Engineer: The target is the ribonuclease P protein component from Candidatus Borkfalkia: MYTRLKKNNEFQRLFTRGKKCFSPALIILYMPSDRMRLGVCVSKKHGKSVRRNRIKRLLREAFRRECPLFPRGYSVILIPKQAEEYSLSAFEKSLHSAMTREGLLK

The starting antibody Fv, numbered sequentially along each chain, is: VH: QVQLQESGAEVMKPGASVKISCKATGYTDTGQVTEWVKQRPGHGLEWIGEIWEDFGFTYYNEKFKGKATFTADTSSNTAYMQLSSLTSEDSAVYYCARLGSEDIYWGQGTTLTVSS VL: DIELTQSPATLSVTPGDSVSLSCRASQSVRKNLHWYQQKSHESPRLLIKYTSQLASGIPSRFSGSGSGTDFTLSINSVETEDFGMYFCQQIGDQPYTFGGGTKLEIK

Structure prediction before any mutation:
């Protein structure tokens, strides 16, 4: 279970002070928080609004699946890398491997 | 292949300002972060900061706050660093770097000389 | 800021020798450490990402190890093209600082 980041200052804080990690499908920004929080950033370079909204839904679902594996709260921003096709499994795998490398999962 | 082309060498007077460009060509990722690095003999490599071009967020190393300002033109895939109030301590080679999917791409470097 | 101390400052070796370069951080960066090679008058070239992952196009004679505060770049059987400067960079906390470098030179 997570809440969504909504305010620009929440995003700015993660972009400026959050830890950054890179994976095959994602760039991930994170920092400790009192609960799990998620922001998604999808650039206009990813496509028109229908395509961007689909990418956002995939990112949120990938995070929802991984969320129970976190032993404590984190605020997280997910930024998809450019690809011909976007898949839930690619996002979930990239998120899992990156967070494991960072030592954030149980 | 991504290639980063920086603007050419600059010779400047103390007190002036200069704007260094970093243009990416070839296939480029979205959500680009462009990082800037200073290199002087005897001082090694110093990380200046970064700009998230598509989102406009910036981070500056405290040592360079007030000295460096980052901007970008996302339509041309070009990032900029402006250096203000130049002194001889600003004489260096300046690199831009971009994170790709599997690699980190570096510009060729811009030599800045500040002399009276 | 996280300080990175590289040692030795200079390594003089003959091609075919195997070497290890050290990078020590003032506080833990977990595995968030990159290694770069820089030859004279060239841009840095990424060798190793995240402590131990070989970057694209880098020969397998290069390897990296470590975690936390203590990191090593190893070159098995140095070739003439390997001479130059080697830098570590931590990307655990901003600012993403660099080590002072190790010069690998021909004996």
């Amino acid at each position: 279970m997570y809440t969504r980041l909504k305010k620009n200052n929440e995003f700015q804080r993660l972009f400026t002070r959050g830890k950054k990690c890179f994976s095959p499908a994602l760039i991930i920004l994170y920092m400790p928080s009192d609960r799990m929080r998620l922001g998604v950033c999808v650039s206009k370079k990813h496509g028109k609004s229908v395509r961007r909204n689909r990418i956002k839904r995939l990112l949120r679902e990938a995070f929802r699946r991984e969320c129970p594996l976190f032993p404590r709260g984190y605020s997280v921003i997910l930024i998809p890398k450019q690809a011909e096709e976007y898949s839930l499994s690619a996002f979930e795998k990239s998120l899992h491997s990156a967070m494991t490398r960072e030592g954030l999962l149980k | 292949q991504v290639q980063l082309q920086e603007s050419g060498a600059e010779v400047m007077k103390p007190g002036a300002s200069v704007k260094i460009s970093c243009k990416a060509t070839g296939y480029t990722d979205t959500g680009q972060v462009t990082e800037w690095v200073k290199q002087r003999p005897g001082h090694g490599l110093e990380w200046i900061g970064e700009i998230w071009e598509d989102f406009g967020f910036t981070y500056y190393n405290e040592k360079f706050k007030g000295k460096a300002t980052f901007t970008a033109d996302t339509s041309s895939n070009t990032a900029y660093m402006q250096l203000s109030s130049l002194t001889s301590e600003d004489s260096a080679v300046y690199y831009c770097a971009r994170l790709g999917s599997e690699d980190i791409y570096w510009g060729q470097g811009t030599t800045l000389t500040v002399s009276s | 800021d996280i300080e990175l101390t590289q040692s030795p400052a200079t390594l003089s070796v003959t091609p075919g020798d195997s070497v290890s370069l050290s990078c020590r951080a003032s506080q833990s960066v977990r595995k968030n450490l990159h290694w770069y090679q820089q030859k004279s008058h060239e841009s840095p070239r990424l060798l190793i990402k995240y402590t131990s992952q070989l970057a694209s196009g880098i020969p397998s004679r290069f390897s990296g190890s470590g975690s936390g505060t203590d990191f090593t770049l190893s070159i098995n059987s140095v070739e003439t093209e390997d001479f130059g400067m080697y830098f570590c960079q931590q990307i655990g906390d901003q600012p993403y600082t660099f080590g002072g470098g190790t010069k690998l030179e021909i004996k």

Analyst: Every structure and outcome here is a computed prediction rather than a measurement.

Engineer: How would you categorise the first step, light Arg30 to Phe with light Asp93 to Leu?

Analyst: Affinity-reducing, by prediction. Light Arg30 hydrogen-bonds to the backbone of target Glu102, which Phe only grazes, and Leu loses the faint contact of light Asp93 with target Lys19. This polar patch probably suits hydrophobic side chains poorly. The start remains the parent, the design each step builds on.

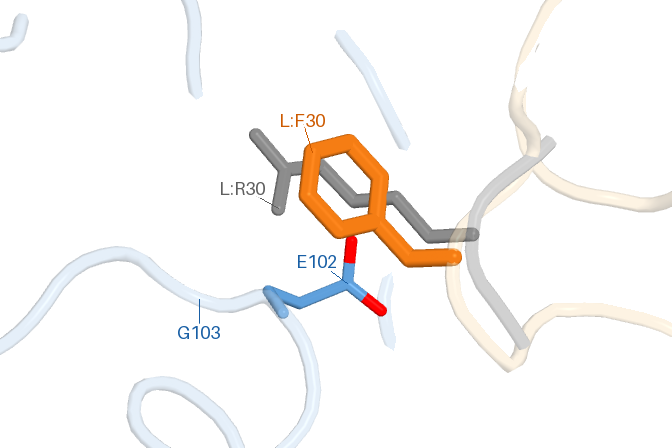
Light Arg30 to Phe beside target Glu102 and Gly103, with the old side chain gray, the new one orange and target residues blue. Only one of the repeated predictions is pictured each time, with dashes for its possible hydrogen bonds; the text goes by what most predictions agree on, which may be fewer bonds.

Engineer: What do heavy Phe57 to Tyr and heavy Thr58 to Ala do to binding?

Analyst: Predicted binding is about the same, so neither is kept. Tyr preserves the packing against target Phe11, Gln12 and Phe15 and adds a hydrogen bond to target Asn8. Heavy position 58 only brushes target Thr16 either way.

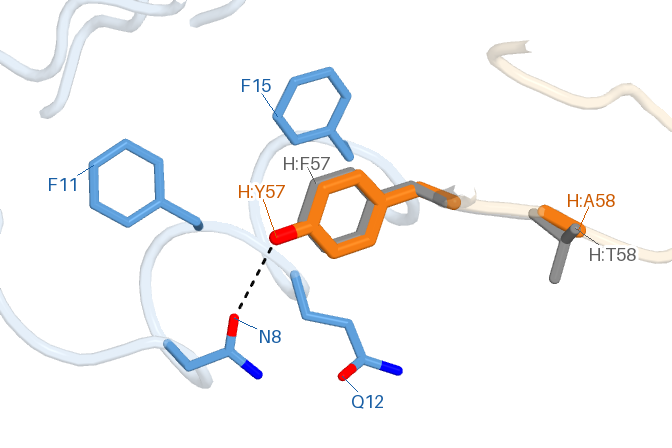
Heavy Phe57 to Tyr and Thr58 to Ala, with target Asn8, Phe11, Gln12 and Phe15.

Engineer: Heavy Trp52 to Met with light Gly92 to Pro: keep or toss?

Analyst: Toss; predicted binding worsens. The broad Trp ring spans target Phe15, Lys20, Ile27, Leu29 and Ile79. Met reaches only Phe15 and Ile79, and heavy Phe55 loses contact with both. Pro adds packing against target Lys19 and Lys20, but the thinner hydrophobic core plausibly outweighs that.

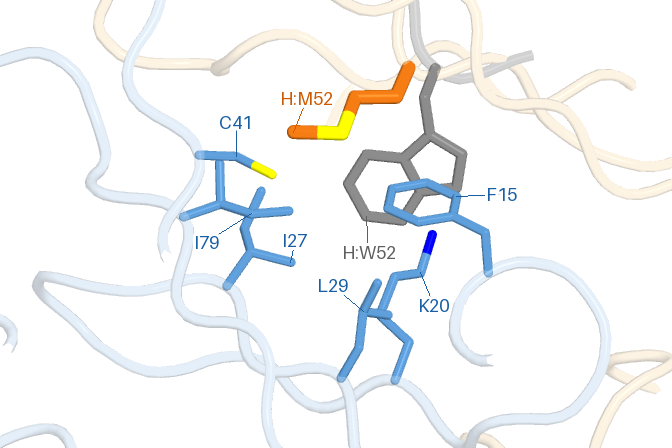
Heavy Trp52 to Met among target Phe15, Lys20, Ile27, Leu29 and Ile79.

Engineer: Which category fits heavy Asp29 to Lys with heavy Tyr59 to Glu?

Analyst: Affinity-reducing in the model. Lys settles against target Gln82 and Glu still meets target Thr16, but heavy Thr30 loses its hydrogen bonds to target His46 and the Pro80 backbone. The cost may lie in added positive charge near a lysine-rich surface, or in the missing aromatic ring.

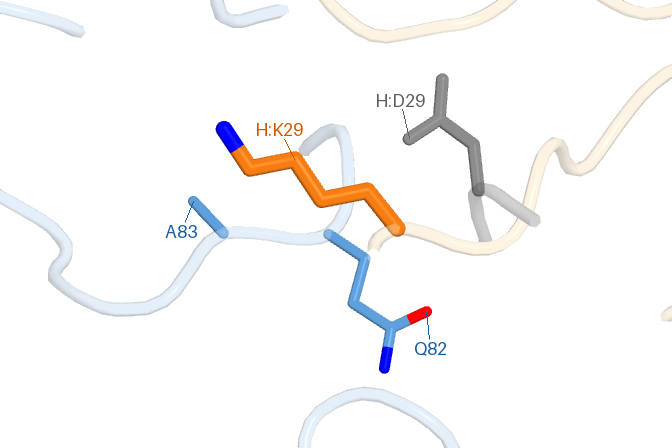
Heavy Asp29 to Lys near target Gln82 and Ala83.

Engineer: What follows from heavy Leu99 to Phe with heavy Gly100 to Pro?

Analyst: Little change in expected binding. Phe rests on target Phe22 as Leu does, and Pro, like Gly, hardly reaches target Lys81. The same heavy Thr30 hydrogen bonds vanish here too, so their loss is unlikely to explain the previous step alone.

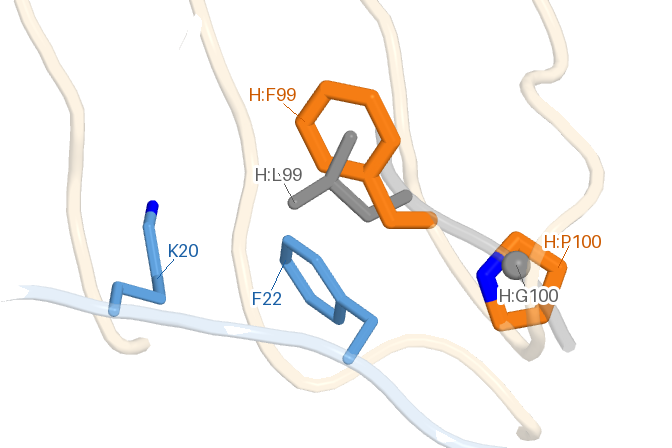
Heavy Leu99 to Phe and Gly100 to Pro, with target Lys20 and Phe22.

Engineer: Keep or toss heavy Thr30 to Ala on its own?

Analyst: Either; predicted binding holds, and the parent retains Thr. Ala gives up those hydrogen bonds but still lies against target Lys45, His46 and Gln82, so the hydroxyl appears dispensable.

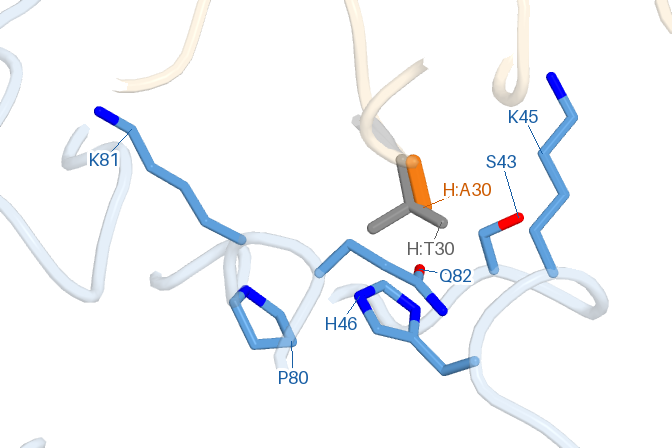
Heavy Thr30 to Ala amid target Ser43, Lys45, His46, Pro80 and Gln82.

Engineer: How do you class light Tyr96 to Gly?

Analyst: Affinity-neutral, as modelled. The hydrogen bond to target Lys20 disappears, while light Arg30 gains a salt bridge to target Glu102 but nears the like charge of target Lys19. The lost bond may be minor, or these shifts may cancel.

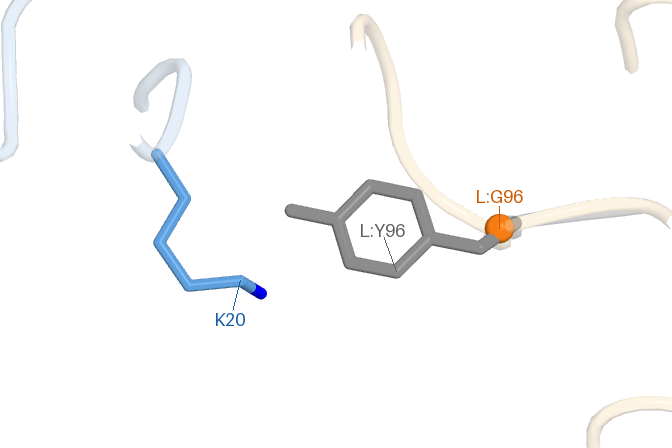
Light Tyr96 to Gly beside target Lys20.

Engineer: What consequence do heavy Gly31 to Val and heavy Val33 to Ile have?

Analyst: Predicted binding becomes stronger, and both enter the parent. Glancing contacts turn into packing, with Val on target Ile27 and Ile on target Phe22. Heavy Tyr59 also engages target Phe15 and Lys20, although heavy Glu50 loses its salt bridge to that lysine. Filling space beside hydrophobic strand residues probably helps, but neither substitution can take sole credit.

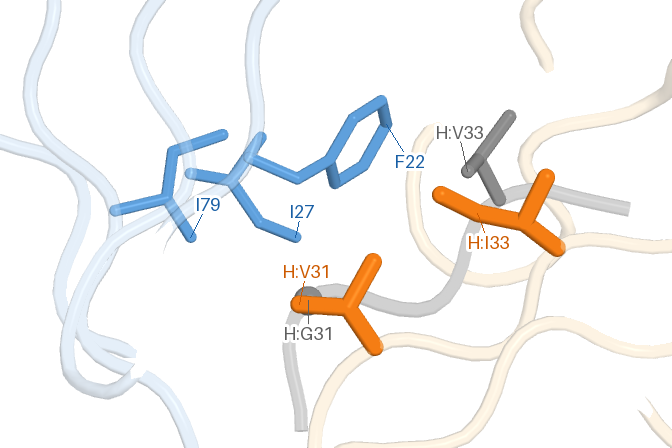
Heavy Gly31 to Val and Val33 to Ile, with target Phe22, Ile27 and Ile79.

Engineer: Light Asn32 to Arg: keep or toss?

Analyst: Keep; predicted binding improves, making this the parent. Asn hydrogen-bonds to target Arg101 and Glu102. The longer, charged Arg forms a salt bridge with target Glu102, lies along target Lys19 and hydrogen-bonds to the backbone of target Lys20, so reach and charge likely both help. The salt bridge from heavy Glu50 also returns.

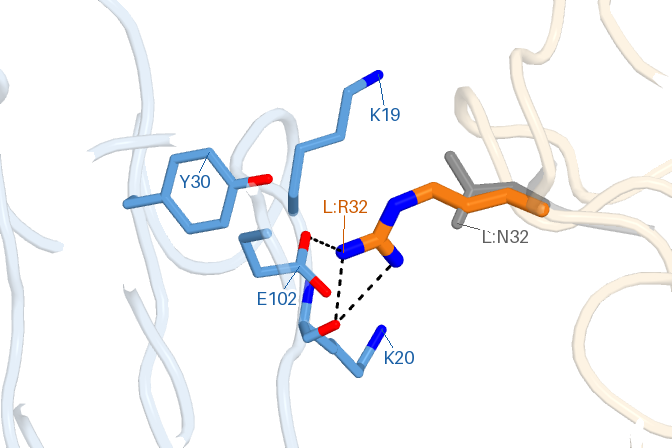
Light Asn32 to Arg near target Lys19, Lys20 and Glu102, with the old binder laid onto the new pose.

Engineer: Categorise heavy Thr58 to Ser with light Tyr96 to Asn.

Analyst: Affinity-neutral by prediction, so the parent stands. Heavy position 58 now hydrogen-bonds to target Gln12 through its own backbone, which Ser preserves. Light position 96 again loses its bond to target Lys20 without evident cost.

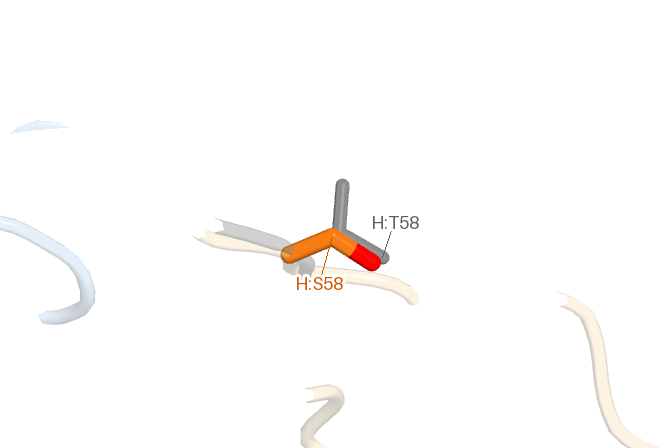
Heavy Thr58 to Ser, with no target residue close enough to draw.

Engineer: How does binding respond to light Arg32 to Lys with light Gly92 to Arg?

Analyst: It is predicted to become far weaker. Lys retains the bonds to target Glu102 and the Lys20 backbone but no longer lies along target Lys19. Light Arg92 replaces a backbone hydrogen bond to that same Lys19 with a nearby positive charge, and heavy Glu50 loses its salt bridge. Repulsion is a plausible cause, though the shorter Lys may contribute.

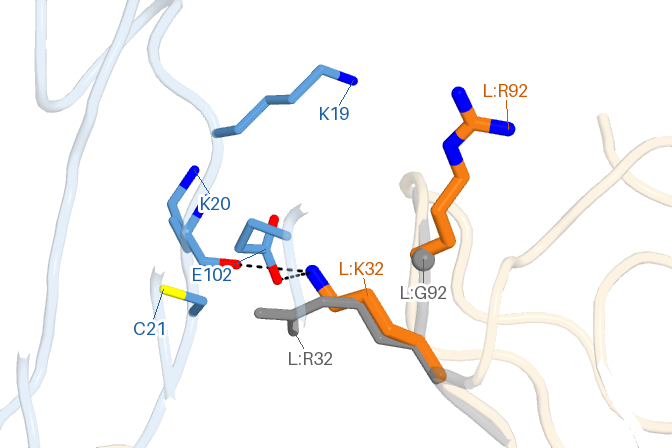
Light Arg32 to Lys and Gly92 to Arg near target Lys19, Lys20 and Glu102, with the old binder laid onto the new pose.

Engineer: Would you keep or toss heavy Phe57 to Tyr with light Gln94 to Thr?

Analyst: Keep; computed binding improves, and both join the parent. Tyr again adds a hydrogen bond to target Asn8 while preserving the ring's packing. Thr hydrogen-bonds to the backbone of target Thr16, and light Asp93 gains a salt bridge to target Arg17. The earlier pairing with Tyr is neutral, so the gain may depend on light Thr94 or on the changed parent.

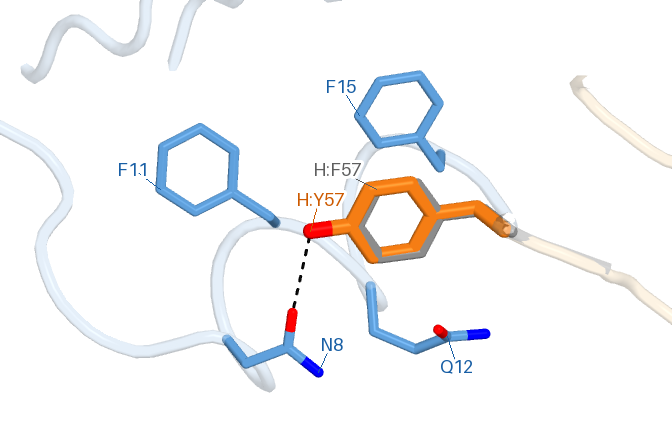
Heavy Phe57 to Tyr beside target Asn8, Phe11, Gln12 and Phe15.

Engineer: Where do heavy Tyr57 to Lys and light Tyr96 to Glu fall?

Analyst: Strongly affinity-reducing, in the prediction. Lys touches target Phe15 but abandons Asn8, Phe11 and Gln12 on that helix, and Glu finds no lasting partner. Other replacements of light Tyr96 are tolerated, which points to the lost heavy-chain ring without clearing Glu.

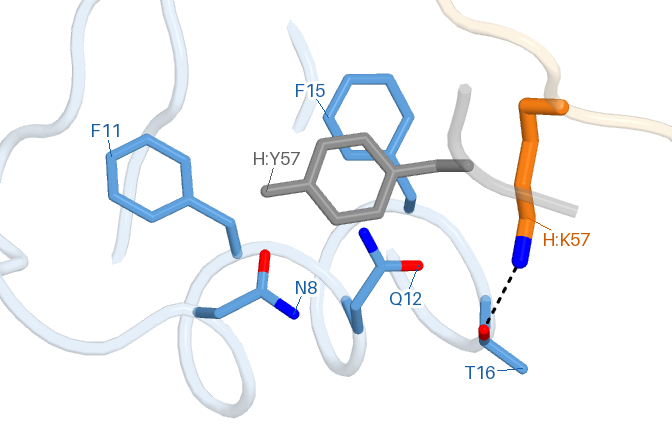
Heavy Tyr57 to Lys with target Asn8, Phe11, Gln12, Phe15 and Thr16.

Engineer: What is the effect of heavy Ser101 to Asp with heavy Glu102 to Arg?

Analyst: Essentially none on modelled binding. Asp turns a hydrogen bond with target Lys81 into a salt bridge, while heavy position 102 makes no stable contact either way. The cost of stripping water from the charges may offset their attraction.

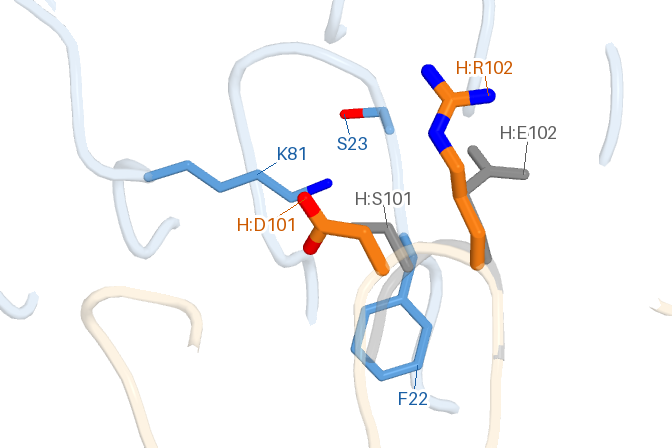
Heavy Ser101 to Asp and Glu102 to Arg near target Phe22, Ser23 and Lys81.

Engineer: Heavy Thr58 to Ala with heavy Ser101 to Asp: keep or toss?

Analyst: Either; expected binding is about the same, and the parent stays. The salt bridge to target Lys81 reappears, and Ala maintains the backbone hydrogen bond to target Gln12, which seems to need no particular side chain.

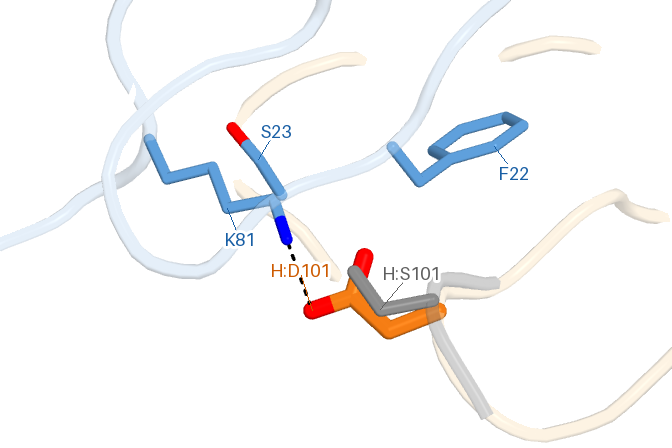
Heavy Ser101 to Asp with target Phe22, Ser23 and Lys81.

Engineer: How would you class heavy Tyr57 to His alone?

Analyst: Affinity-reducing, as computed. His still contacts target Phe11, Gln12 and Phe15, but hydrogen-bonds to Gln12 instead of target Asn8. This step isolates the position: the smaller, more polar ring probably covers the helix less well.

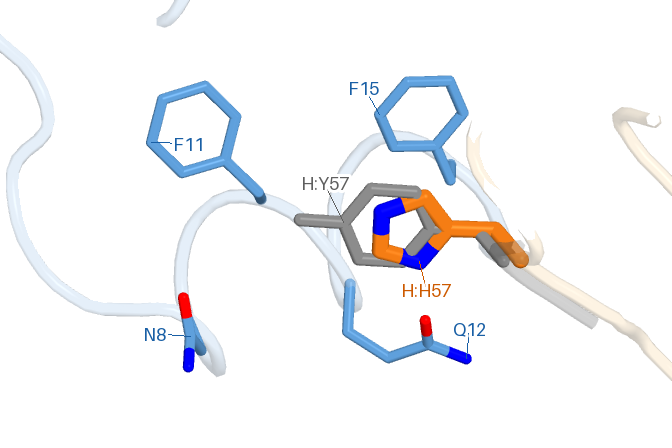
Heavy Tyr57 to His beside target Asn8, Phe11, Gln12 and Phe15.

Engineer: What happens with heavy Ser101 to Asp and light Gly92 to Asn?

Analyst: Predicted binding hardly moves. Asp again pairs with target Lys81, and light Asp93 switches its salt bridge from target Arg17 to Lys19. Unlike Arg, the uncharged Asn at light position 92 preserves the backbone hydrogen bond to target Lys19.

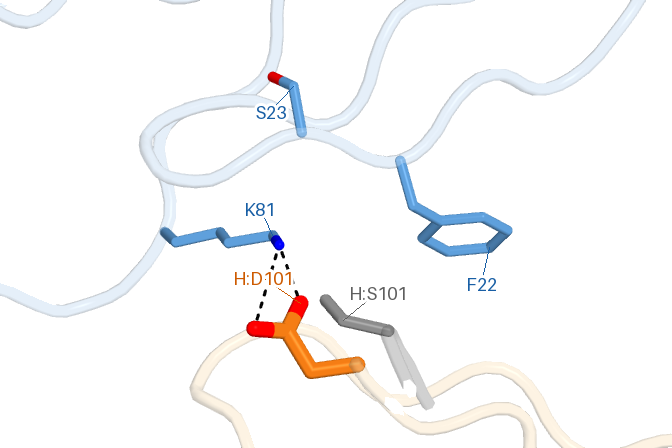
Heavy Ser101 to Asp near target Phe22, Ser23 and Lys81.

Engineer: Keep or toss heavy Ile33 to Val with heavy Tyr59 to Leu?

Analyst: Toss; modelled binding worsens. Ile packs against target Lys20 and Phe22, which the shorter Val no longer holds. Leu still meets target Thr16, while heavy Asp54 loses its hydrogen bond to target Ser43. Lost strand packing is a likely cause, though removing the Tyr ring may also matter.

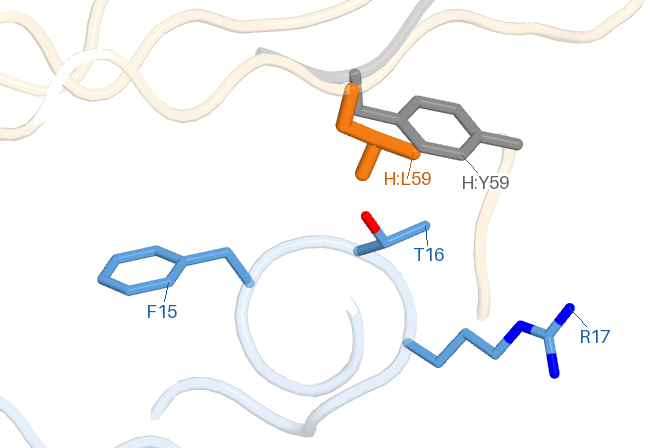
Heavy Tyr59 to Leu beside target Phe15, Thr16 and Arg17.

Engineer: Which design is best overall?

Analyst: The parent carrying heavy Val31, Ile33 and Tyr57 with light Arg32 and Thr94, predicted to bind far better than the start: VH: QVQLQESGAEVMKPGASVKISCKATGYTDTVQITEWVKQRPGHGLEWIGEIWEDFGYTYYNEKFKGKATFTADTSSNTAYMQLSSLTSEDSAVYYCARLGSEDIYWGQGTTLTVSS VL: DIELTQSPATLSVTPGDSVSLSCRASQSVRKRLHWYQQKSHESPRLLIKYTSQLASGIPSRFSGSGSGTDFTLSINSVETEDFGMYFCQQIGDTPYTFGGGTKLEIK

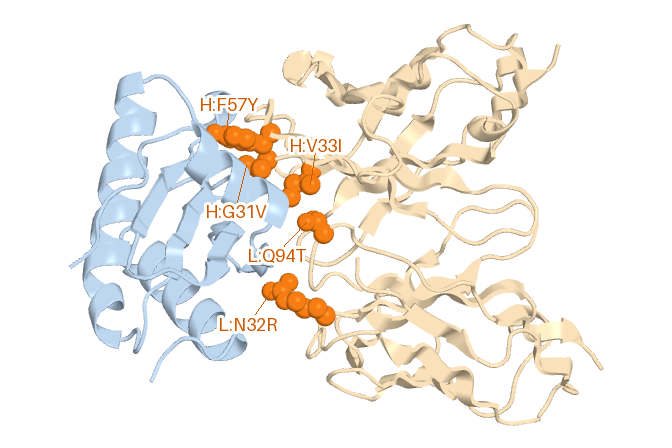
The whole final complex, target pale blue and binder pale orange, with side chains that differ from the start as orange spheres.

Engineer: What does this target want from a binder?

Analyst: The predictions favor a hydrophobic centre, with aromatic heavy Trp52 and Phe55 over target Phe15 and Ile79, and branched heavy Val31 and Ile33 against target Ile27 and Phe22. At heavy position 57 they favor Tyr, whose ring covers the target helix while its hydroxyl reaches Asn8.

Around that centre they favor matched polar groups: light Arg32 linking target Glu102 to the Lys20 backbone, and light Arg30 and Thr94 bonding to the target's backbone. Heavy positions 30, 58 and 99 to 102 tolerate the substitutions tried, and light position 96 accepts Gly or Asn.

They disfavor His at heavy position 57. Less certainly, since the substitutions come in pairs, they argue against Lys there, smaller side chains at heavy positions 33, 52 and 59, hydrophobic residues at light positions 30 and 93, and a positive charge at light position 92 beside target Lys19.